The target was a phosphoribosylglycinamide formyltransferase from the Terrabacteria group, possibly a single domain of it, with the sequence: MFIMNIRNEINSIVSKKGQTFKKVCEIISEKTNNPTFNSNNLSSKISRKTITIRDVELILKELGYRIEFVEDK

The starting binder was an antibody Fv, its heavy (HC) and light (LC) chains each numbered sequentially: VH: QVQLQQSGAEVKKPGESLKISCEASGYRFKFYYIGWVRQMPGKGLEWMGIIDTWDSDTRYSPPFQGQVTITADRSITTAYLEWSSLKASDTAMYYCARNALLDPDKGLDPWGQGTLVTVSS VL: DIQMTQSPDSLAVSLGERATINCESSQTLDPSFPLGPYLAWYQQKPGQPPKLLISWISNRASGVPDRFSGSGSGTSFTLTISSLQAEDVAVYYCQQEQVYPSTFGQGTRLEIK

Computed backbone of the complex, before any changes:
Amino acid sequence: MFIMNIRNEINSIVSKKGQTFKKVCEIISEKTNNPTFNSNNLSSKISRKTITIRDVELILKELGYRIEFVEDK
Amino acid sequence: QVQLQQSGAEVKKPGESLKISCEASGYRFKFYYIGWVRQMPGKGLEWMGIIDTWDSDTRYSPPFQGQVTITADRSITTAYLEWSSLKASDTAMYYCARNALLDPDKGLDPWGQGTLVTVSS
Amino acid sequence: DIQMTQSPDSLAVSLGERATINCESSQTLDPSFPLGPYLAWYQQKPGQPPKLLISWISNRASGVPDRFSGSGSGTSFTLTISSLQAEDVAVYYCQQEQVYPSTFGQGTRLEIK
Repeated sequence: MFIMNIRNEINSIVSKKGQTFKKVCEIISEKTNNPTFNSNNLSSKISRKTITIRDVELILKELGYRIEFVEDK
Repeated sequence: QVQLQQSGAEVKKPGESLKISCEASGYRFKFYYIGWVRQMPGKGLEWMGIIDTWDSDTRYSPPFQGQVTITADRSITTAYLEWSSLKASDTAMYYCARNALLDPDKGLDPWGQGTLVTVSS
Repeated sequence: DIQMTQSPDSLAVSLGERATINCESSQTLDPSFPLGPYLAWYQQKPGQPPKLLISWISNRASGVPDRFSGSGSGTSFTLTISSLQAEDVAVYYCQQEQVYPSTFGQGTRLEIK
């Protein structure tokens, strides 16, 4: 059974783009005028398992990704 | 409209310094790379290097490392290409071009109009 | 460094016919799932700066006619002009942007036969 590791998935994508998680969060925070959207807060949310799918969706959207639900047969 | 406006053509002698500019307008400068491309007369395109306008990190292609300096000034949304001592072999057209910071696979768009640099005795 | 080699160096094609330009990379361009590799095509007409045609192997840039298409994977990539027009006379370049330093192919000159 596969259980998604959100930290590892995000870090892999960020690394493939040649960026760091901190820098991506800073850029997104400024683009969206949301200063609470920073790497410390999001990393804490990941560790505490309180990160929302909307948080993840925003990060991925800025990196050119989307989230899809696929039926498990 | 998004555009990159380059400084005018230059005629220089070997050993002289030169700094050419690329002024960006119509978009948020700090969210994009600025790259520089050389085209020697009758030749193809050569990627020289790129500057990250967010943190000023620069990357150079090996032939240009230590030969030119790429900088940017965010307050006037302008990138620069500078030689401390020009050579006759620096005679070329120089283009700047934009690339997105978070999605660089969208290619170089737009390009500046080019700056012709002629270095002769 | 990734070398980009285009073929042919020059090409003459009759108006309305298909033109095909190839680009080969010295290493696999392995894009992140599900997108293709970081490869772009540019058109340069005499006296003009280059113009982006295709990004991400096959995504046409805004304003580029649909007769231009890109394809390929791994190390082999193709730009196709399905019905050549007179205004398509230019030099065409491929570029990889996946690994620094970014590199261009040597260019392919396209002419009317």

The site was mostly helical and spanned target Ser15 to Lys31 and Lys61 to Gly64. HC Phe31, Trp54 and Leu102 gathered around target Ile27, while HC Tyr33 and the backbone of HC Leu101 hydrogen-bonded to target Gln19. Salt bridges joined HC Asp52 and Asp55 to target Lys23, HC Lys30 to target Glu30, and HC Asp103 to target Lys17. All structures and outcomes described here were computed, and none was measured.

Trial 1 combined HC W54M/L102I with LC F33L (probably a worse binder than the starting design). HC Trp54 had lain along target Lys23, Glu26, Ile27 and Glu30, and HC Leu102 against Ile27 and Glu62. The variant could not be placed reliably, but methionine may have covered the helix less well than a ring.

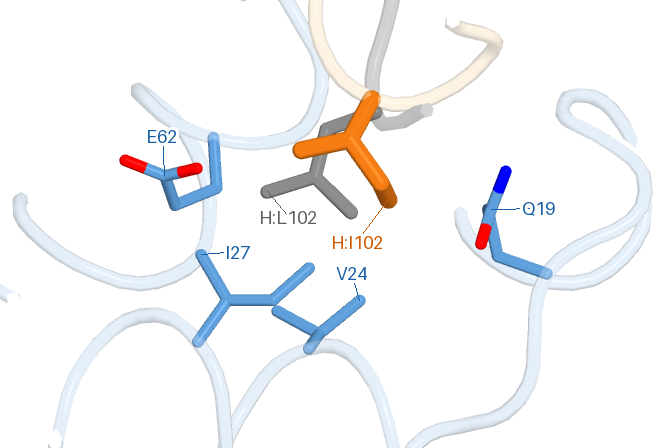
HC L102I is shown near target Ile27 and Glu62, with the old side chain gray, the new one orange and target residues blue. Only one of the repeated predictions is pictured each time, with dashes for its possible hydrogen bonds; the text counts only contacts that most of the models share.

With HC F31M/Y33F/D105N, the trial 2 binder likely ranked below the starting design. Its pose was uncertain. The edits removed the ring resting on target Ile27, Glu30 and Lys31, the hydroxyl available to Gln19, and a negative charge near Lys17, any of which could have mattered.

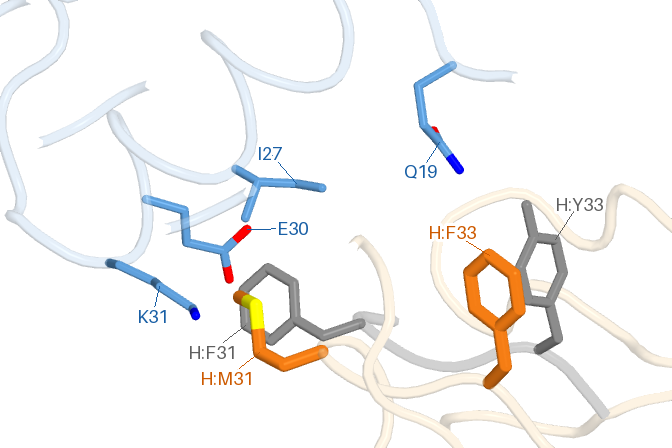
HC F31M/Y33F is shown with target Gln19, Ile27, Glu30 and Lys31.

Next to the starting design, the trial 3 variant, HC F31A/D52Q with LC F33Y, was predicted to bind worse. No dependable pose emerged. Alanine presumably left target Ile27 less covered, and glutamine could not reproduce the salt bridge to Lys23.

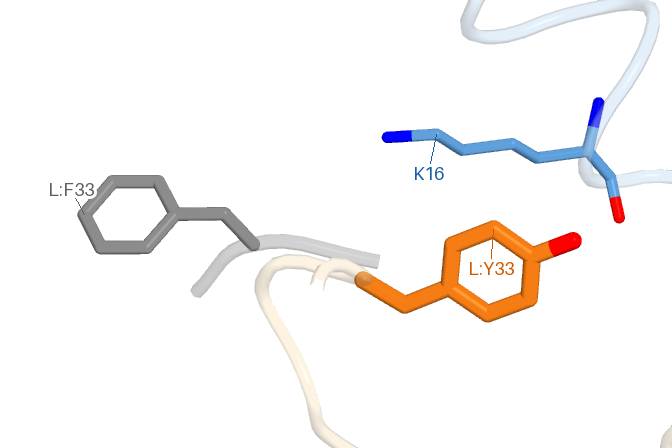
LC F33Y is overlaid on the earlier pose near target Lys16.

Once HC D52Y and LC F33W were in the sequence, in trial 4, predicted affinity was lower. The binding geometry was unresolved, but a bulky neutral ring had replaced a charged partner of target Lys23. LC Phe33 had only grazed target Tyr65.

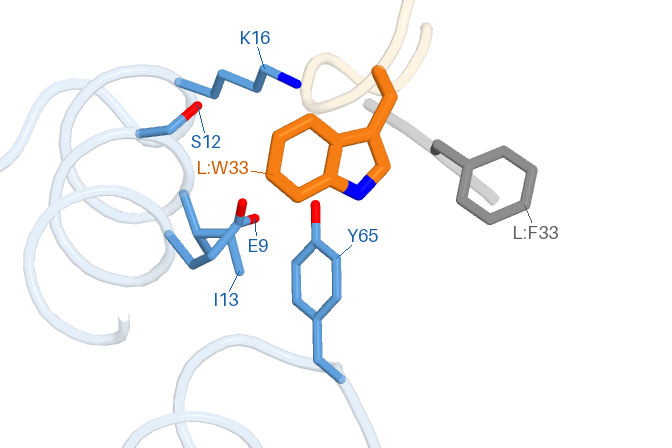
LC F33W is overlaid on the earlier pose near target Ile13, Lys16 and Tyr65.

Adding HC W54F/D55L and LC Y38I in trial 5 was expected to weaken binding. Leucine could not keep the salt bridge from HC Asp55 to target Lys23, although without a trustworthy pose this loss could not be separated from the changes to the aromatic residues.

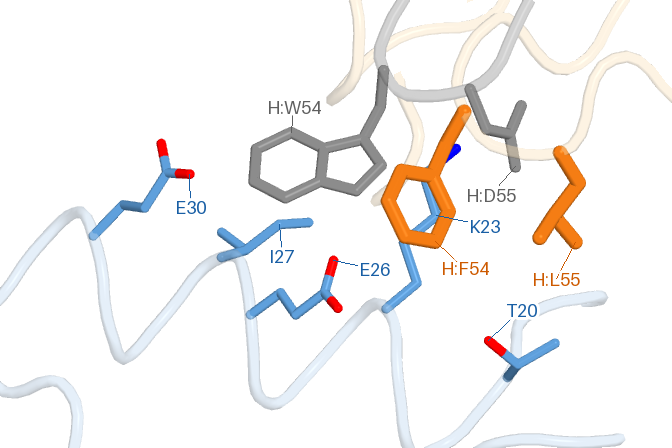
HC W54F/D55L is shown with target Lys23, Glu26, Ile27 and Glu30.

When HC D103Q and LC Q98N were introduced in trial 6, the modelled complex was far tighter. HC residue 103 gave up its salt bridge to target Lys17, and the glutamine instead hydrogen-bonded to the Glu62 backbone and lay against Leu63 and Gly64. A neutral amide can donate a hydrogen bond, which probably suited this helix end better than a carboxylate. LC Tyr38 also gained a hydrogen bond to the target Lys16 backbone, whereas LC residue 98 made no lasting contact in either form. Both edits were carried forward.

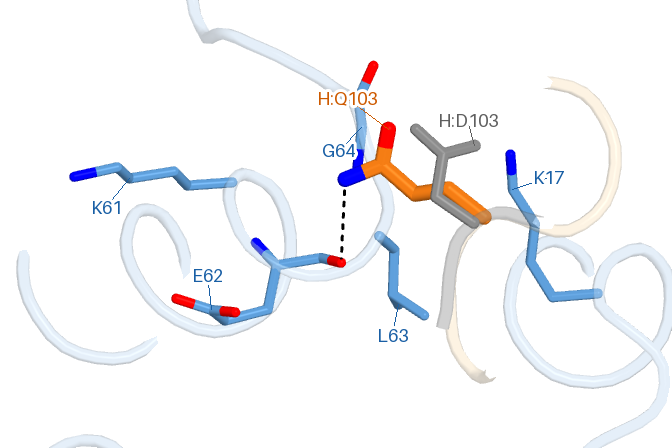
HC D103Q is shown with target Lys17, Glu62, Leu63 and Gly64.

Trial 7 paired HC D52N with LC G36I (probably a much worse binder than the best design so far). No pose was convincing. Asparagine kept the shape of HC Asp52 without the charge that paired with target Lys23, and isoleucine may have crowded the loop beside target Lys16.

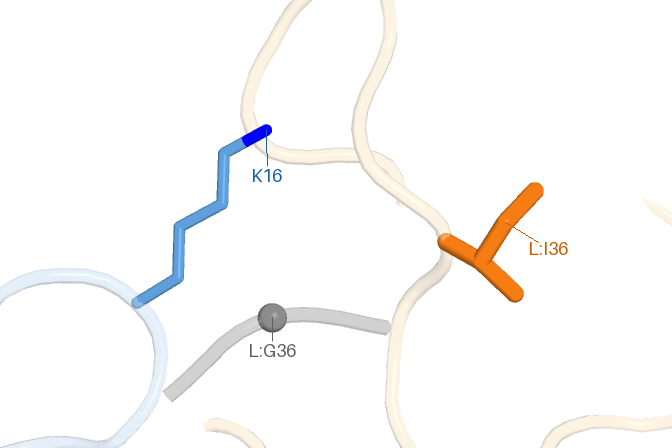
LC G36I is overlaid on the earlier pose beside target Lys16.

With HC W54F and LC F33L/L35P, the trial 8 binder likely ranked below the best design so far. HC Phe54 covered the same residues as tryptophan, and LC Pro35 settled against target Lys16, but HC Lys30 no longer packed against target Glu30. These mixed changes did not clearly explain the result.

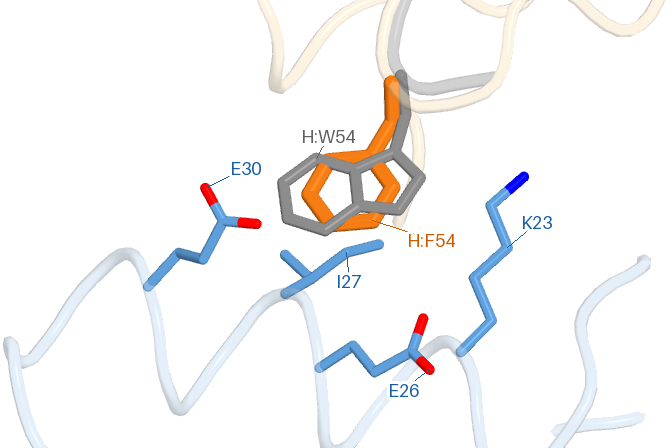
HC W54F is shown with target Lys23, Glu26, Ile27 and Glu30.

Next to the best design so far, the trial 9 variant, HC W54Y/Q103D with LC L35P, was predicted to bind far worse. It could not be positioned with confidence. Restoring aspartate removed the amide bonded to the target Glu62 backbone, a plausible cause but not an isolated one.

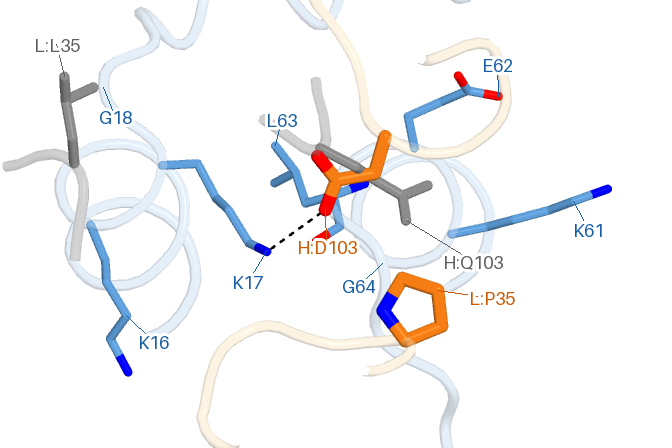
HC Q103D and LC L35P are shown with target Lys16, Lys17, Glu62 and Leu63.

Once HC Y33E and LC L35W/G36E were in place, in trial 10, computed affinity was much lower. The pose was undetermined. The tyrosine bonded to target Gln19 was gone, and larger LC side chains may have fitted poorly near target Lys16, despite the complementary charge of glutamate.

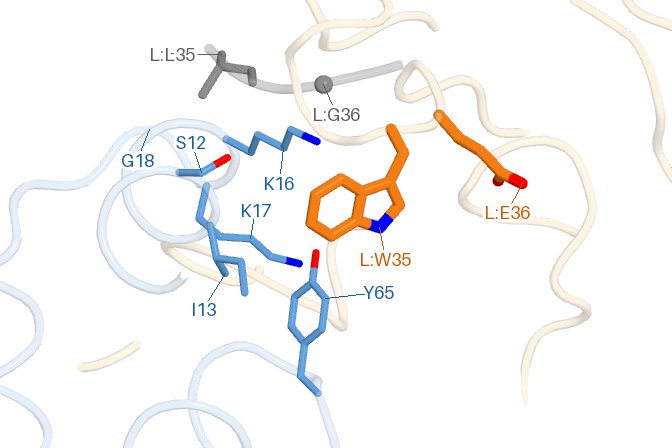
LC L35W/G36E is overlaid on the earlier pose near target Lys16, Lys17 and Gly18.

Adding HC D52Y and LC G36S/Y38L in trial 11 was expected to make binding far weaker. No reliable complex was obtained, perhaps because the edits removed both the HC Asp52 salt bridge to target Lys23 and the LC Tyr38 hydrogen bond to target Lys16.

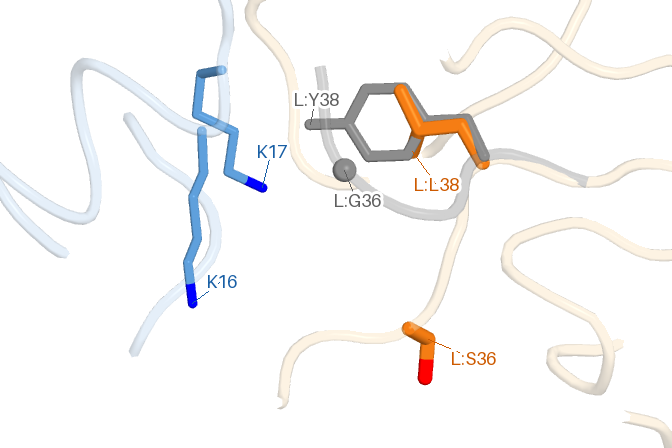
LC G36S/Y38L is overlaid on the earlier pose near target Lys16 and Lys17.

When HC W54Y/P104D was introduced in trial 12, the predicted complex was far weaker. Its arrangement was unclear. HC Pro104 had rested on target Lys17 and may have stiffened the loop carrying HC Gln103, while tyrosine altered the ring facing target Ile27.

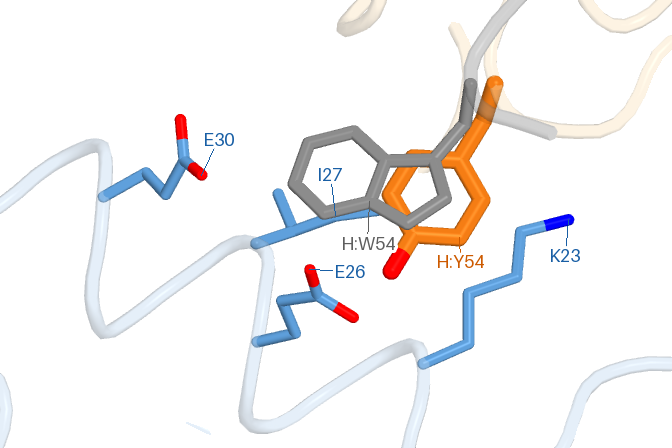
HC W54Y is shown with target Lys23, Glu26, Ile27 and Glu30.

Trial 13 combined HC F31L/W54K with LC P34Y (probably a much worse binder). The variant had no well-defined pose. It lacked the aromatic cover over target Ile27, possibly brought like charge near Lys23, and replaced a proline whose backbone had bonded to that of target Lys16.

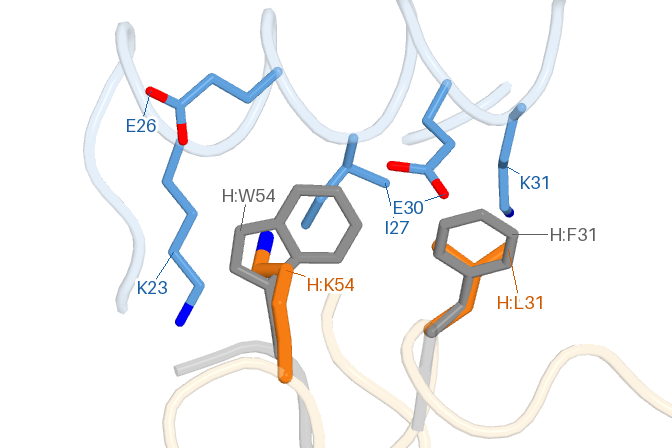
HC F31L/W54K is overlaid on the earlier pose near target Lys23, Ile27 and Glu30.

With HC D105E and LC L35P/Y100H, the trial 14 binder likely ranked above the best design so far. HC Glu105 kept the salt bridge that aspartate had by then formed with target Lys17, and its extra methylene may have eased the reach. Neither new LC residue held a stable contact, and HC Arg28 lost a hydrogen bond to the target Lys31 backbone, so the contacts alone did not explain the gain. All three edits were carried forward.

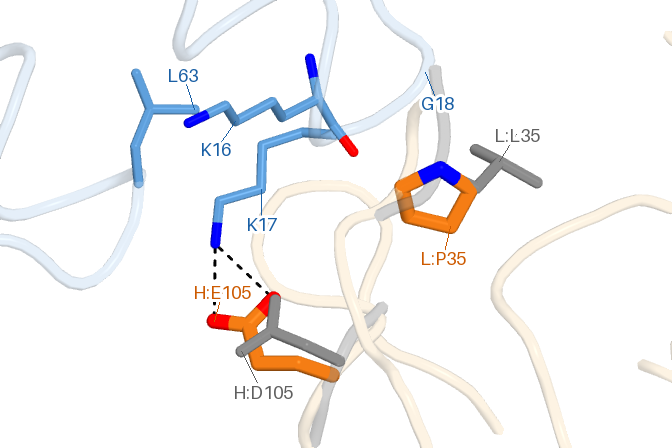
HC D105E and LC L35P are shown with target Lys16, Lys17, Gly18 and Leu63.

Next to that design, the trial 15 variant, HC R28N/K30T/L101Y, was predicted to bind far worse. Its placement was unreliable. Threonine could not form the salt bridge to target Glu30, and tyrosine may have displaced the HC backbone that bonded to target Gln19.

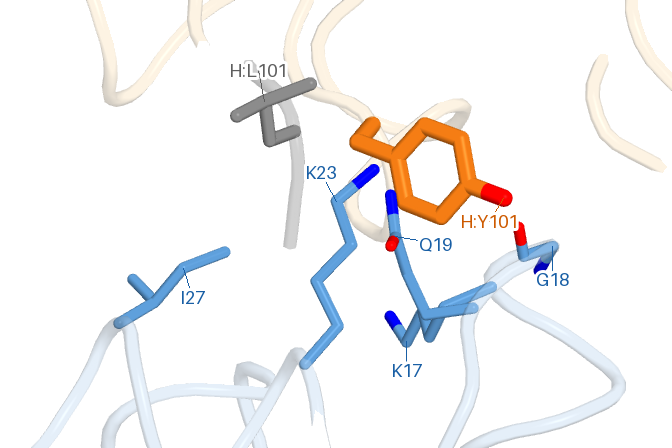
HC L101Y is overlaid on the earlier pose near target Gln19, Lys23 and Ile27.

Once HC E105D and LC I57T were in the sequence, in trial 16, predicted affinity was lower. The salt bridge to target Lys17 persisted, and LC residue 57 had no regular contact before or after. This agreed with a preference for the longer acid, although an indirect LC effect remained possible.

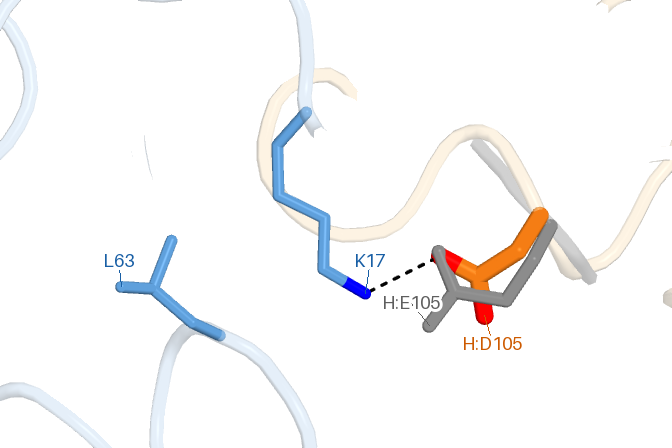
HC E105D is shown with target Lys17 and Leu63.

Adding HC R28N/D52Q and LC P35Y in trial 17 was expected to weaken binding. HC Gln52 replaced a salt bridge with hydrogen bonds to target Gln19 and Lys23, and HC Tyr33 lost its bond to Gln19. HC Asp57 now paired with target Lys23, while HC Arg59 bonded to the target Gly18 backbone but brought positive charge close to that lysine. The rearranged network apparently did not compensate.

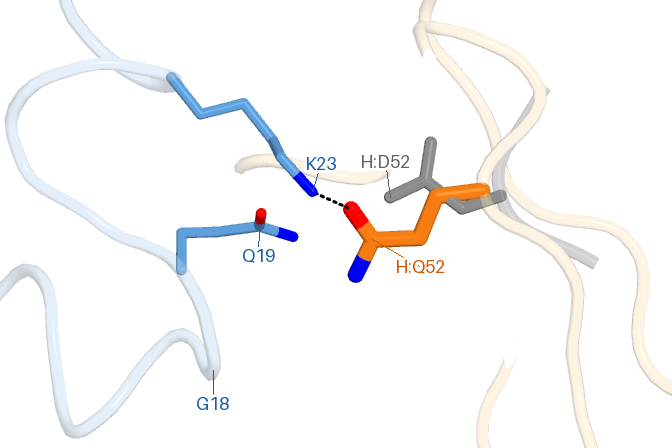
HC D52Q is shown with target Gly18, Gln19 and Lys23.

When HC T53L/W54F and LC P101T were introduced in trial 18, the modelled complex was tighter. HC Phe54 retained the packing along the target helix, LC Val99 gained contact with target Gly18, and HC Lys30 kept only its salt bridge to target Glu30. Because W54F had also appeared in poorer variants, HC Leu53 or LC Thr101 may have helped by shaping the loops, though neither touched the target consistently. All three edits were kept.

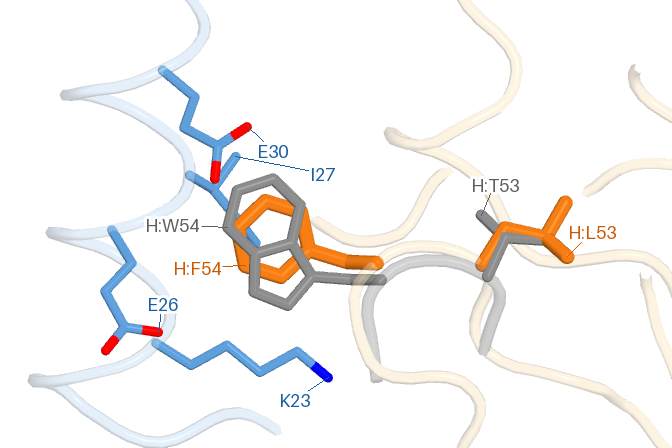
HC T53L/W54F is shown with target Lys23, Glu26, Ile27 and Glu30.

The best design overall, predicted to bind far better than the start, carried HC T53L/W54F/D103Q/D105E and LC L35P/Q98N/Y100H/P101T: VH: QVQLQQSGAEVKKPGESLKISCEASGYRFKFYYIGWVRQMPGKGLEWMGIIDLFDSDTRYSPPFQGQVTITADRSITTAYLEWSSLKASDTAMYYCARNALLQPEKGLDPWGQGTLVTVSS VL: DIQMTQSPDSLAVSLGERATINCESSQTLDPSFPPGPYLAWYQQKPGQPPKLLISWISNRASGVPDRFSGSGSGTSFTLTISSLQAEDVAVYYCQQENVHTSTFGQGTRLEIK

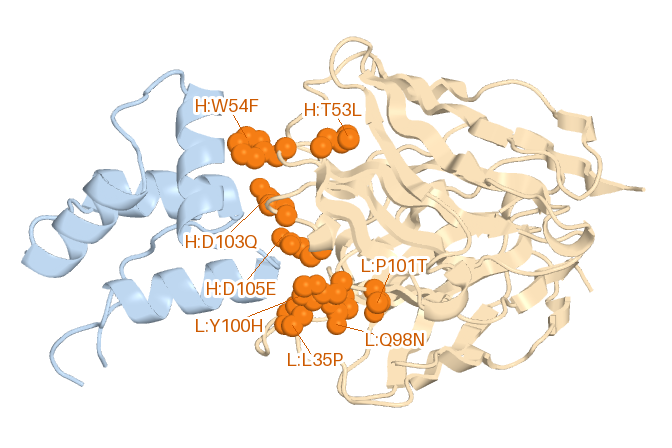
The final complex is shown with the target pale blue, the binder pale orange and the side chains that differ from the start as orange spheres.

The predictions favored a hydrophobic cover over target Ile27, made of HC Phe31, Leu102 and phenylalanine or tryptophan at HC 54. Around it they favored matched charges: aspartates at HC 52 and 55 for target Lys23, lysine at HC 30 for Glu30, and glutamate at HC 105 for Lys17. Glutamine at HC 103, facing the target Glu62 backbone, accompanied the largest gain, while HC Tyr33 and LC Tyr38 supplied hydrogen bonds to target Gln19 and Lys16. The predictions disfavored variants that neutralized HC Asp52, replaced HC Phe31 or either tyrosine, put methionine, tyrosine or lysine at HC 54, or enlarged LC Gly36. Since every trial combined edits, each of these preferences remained an inference.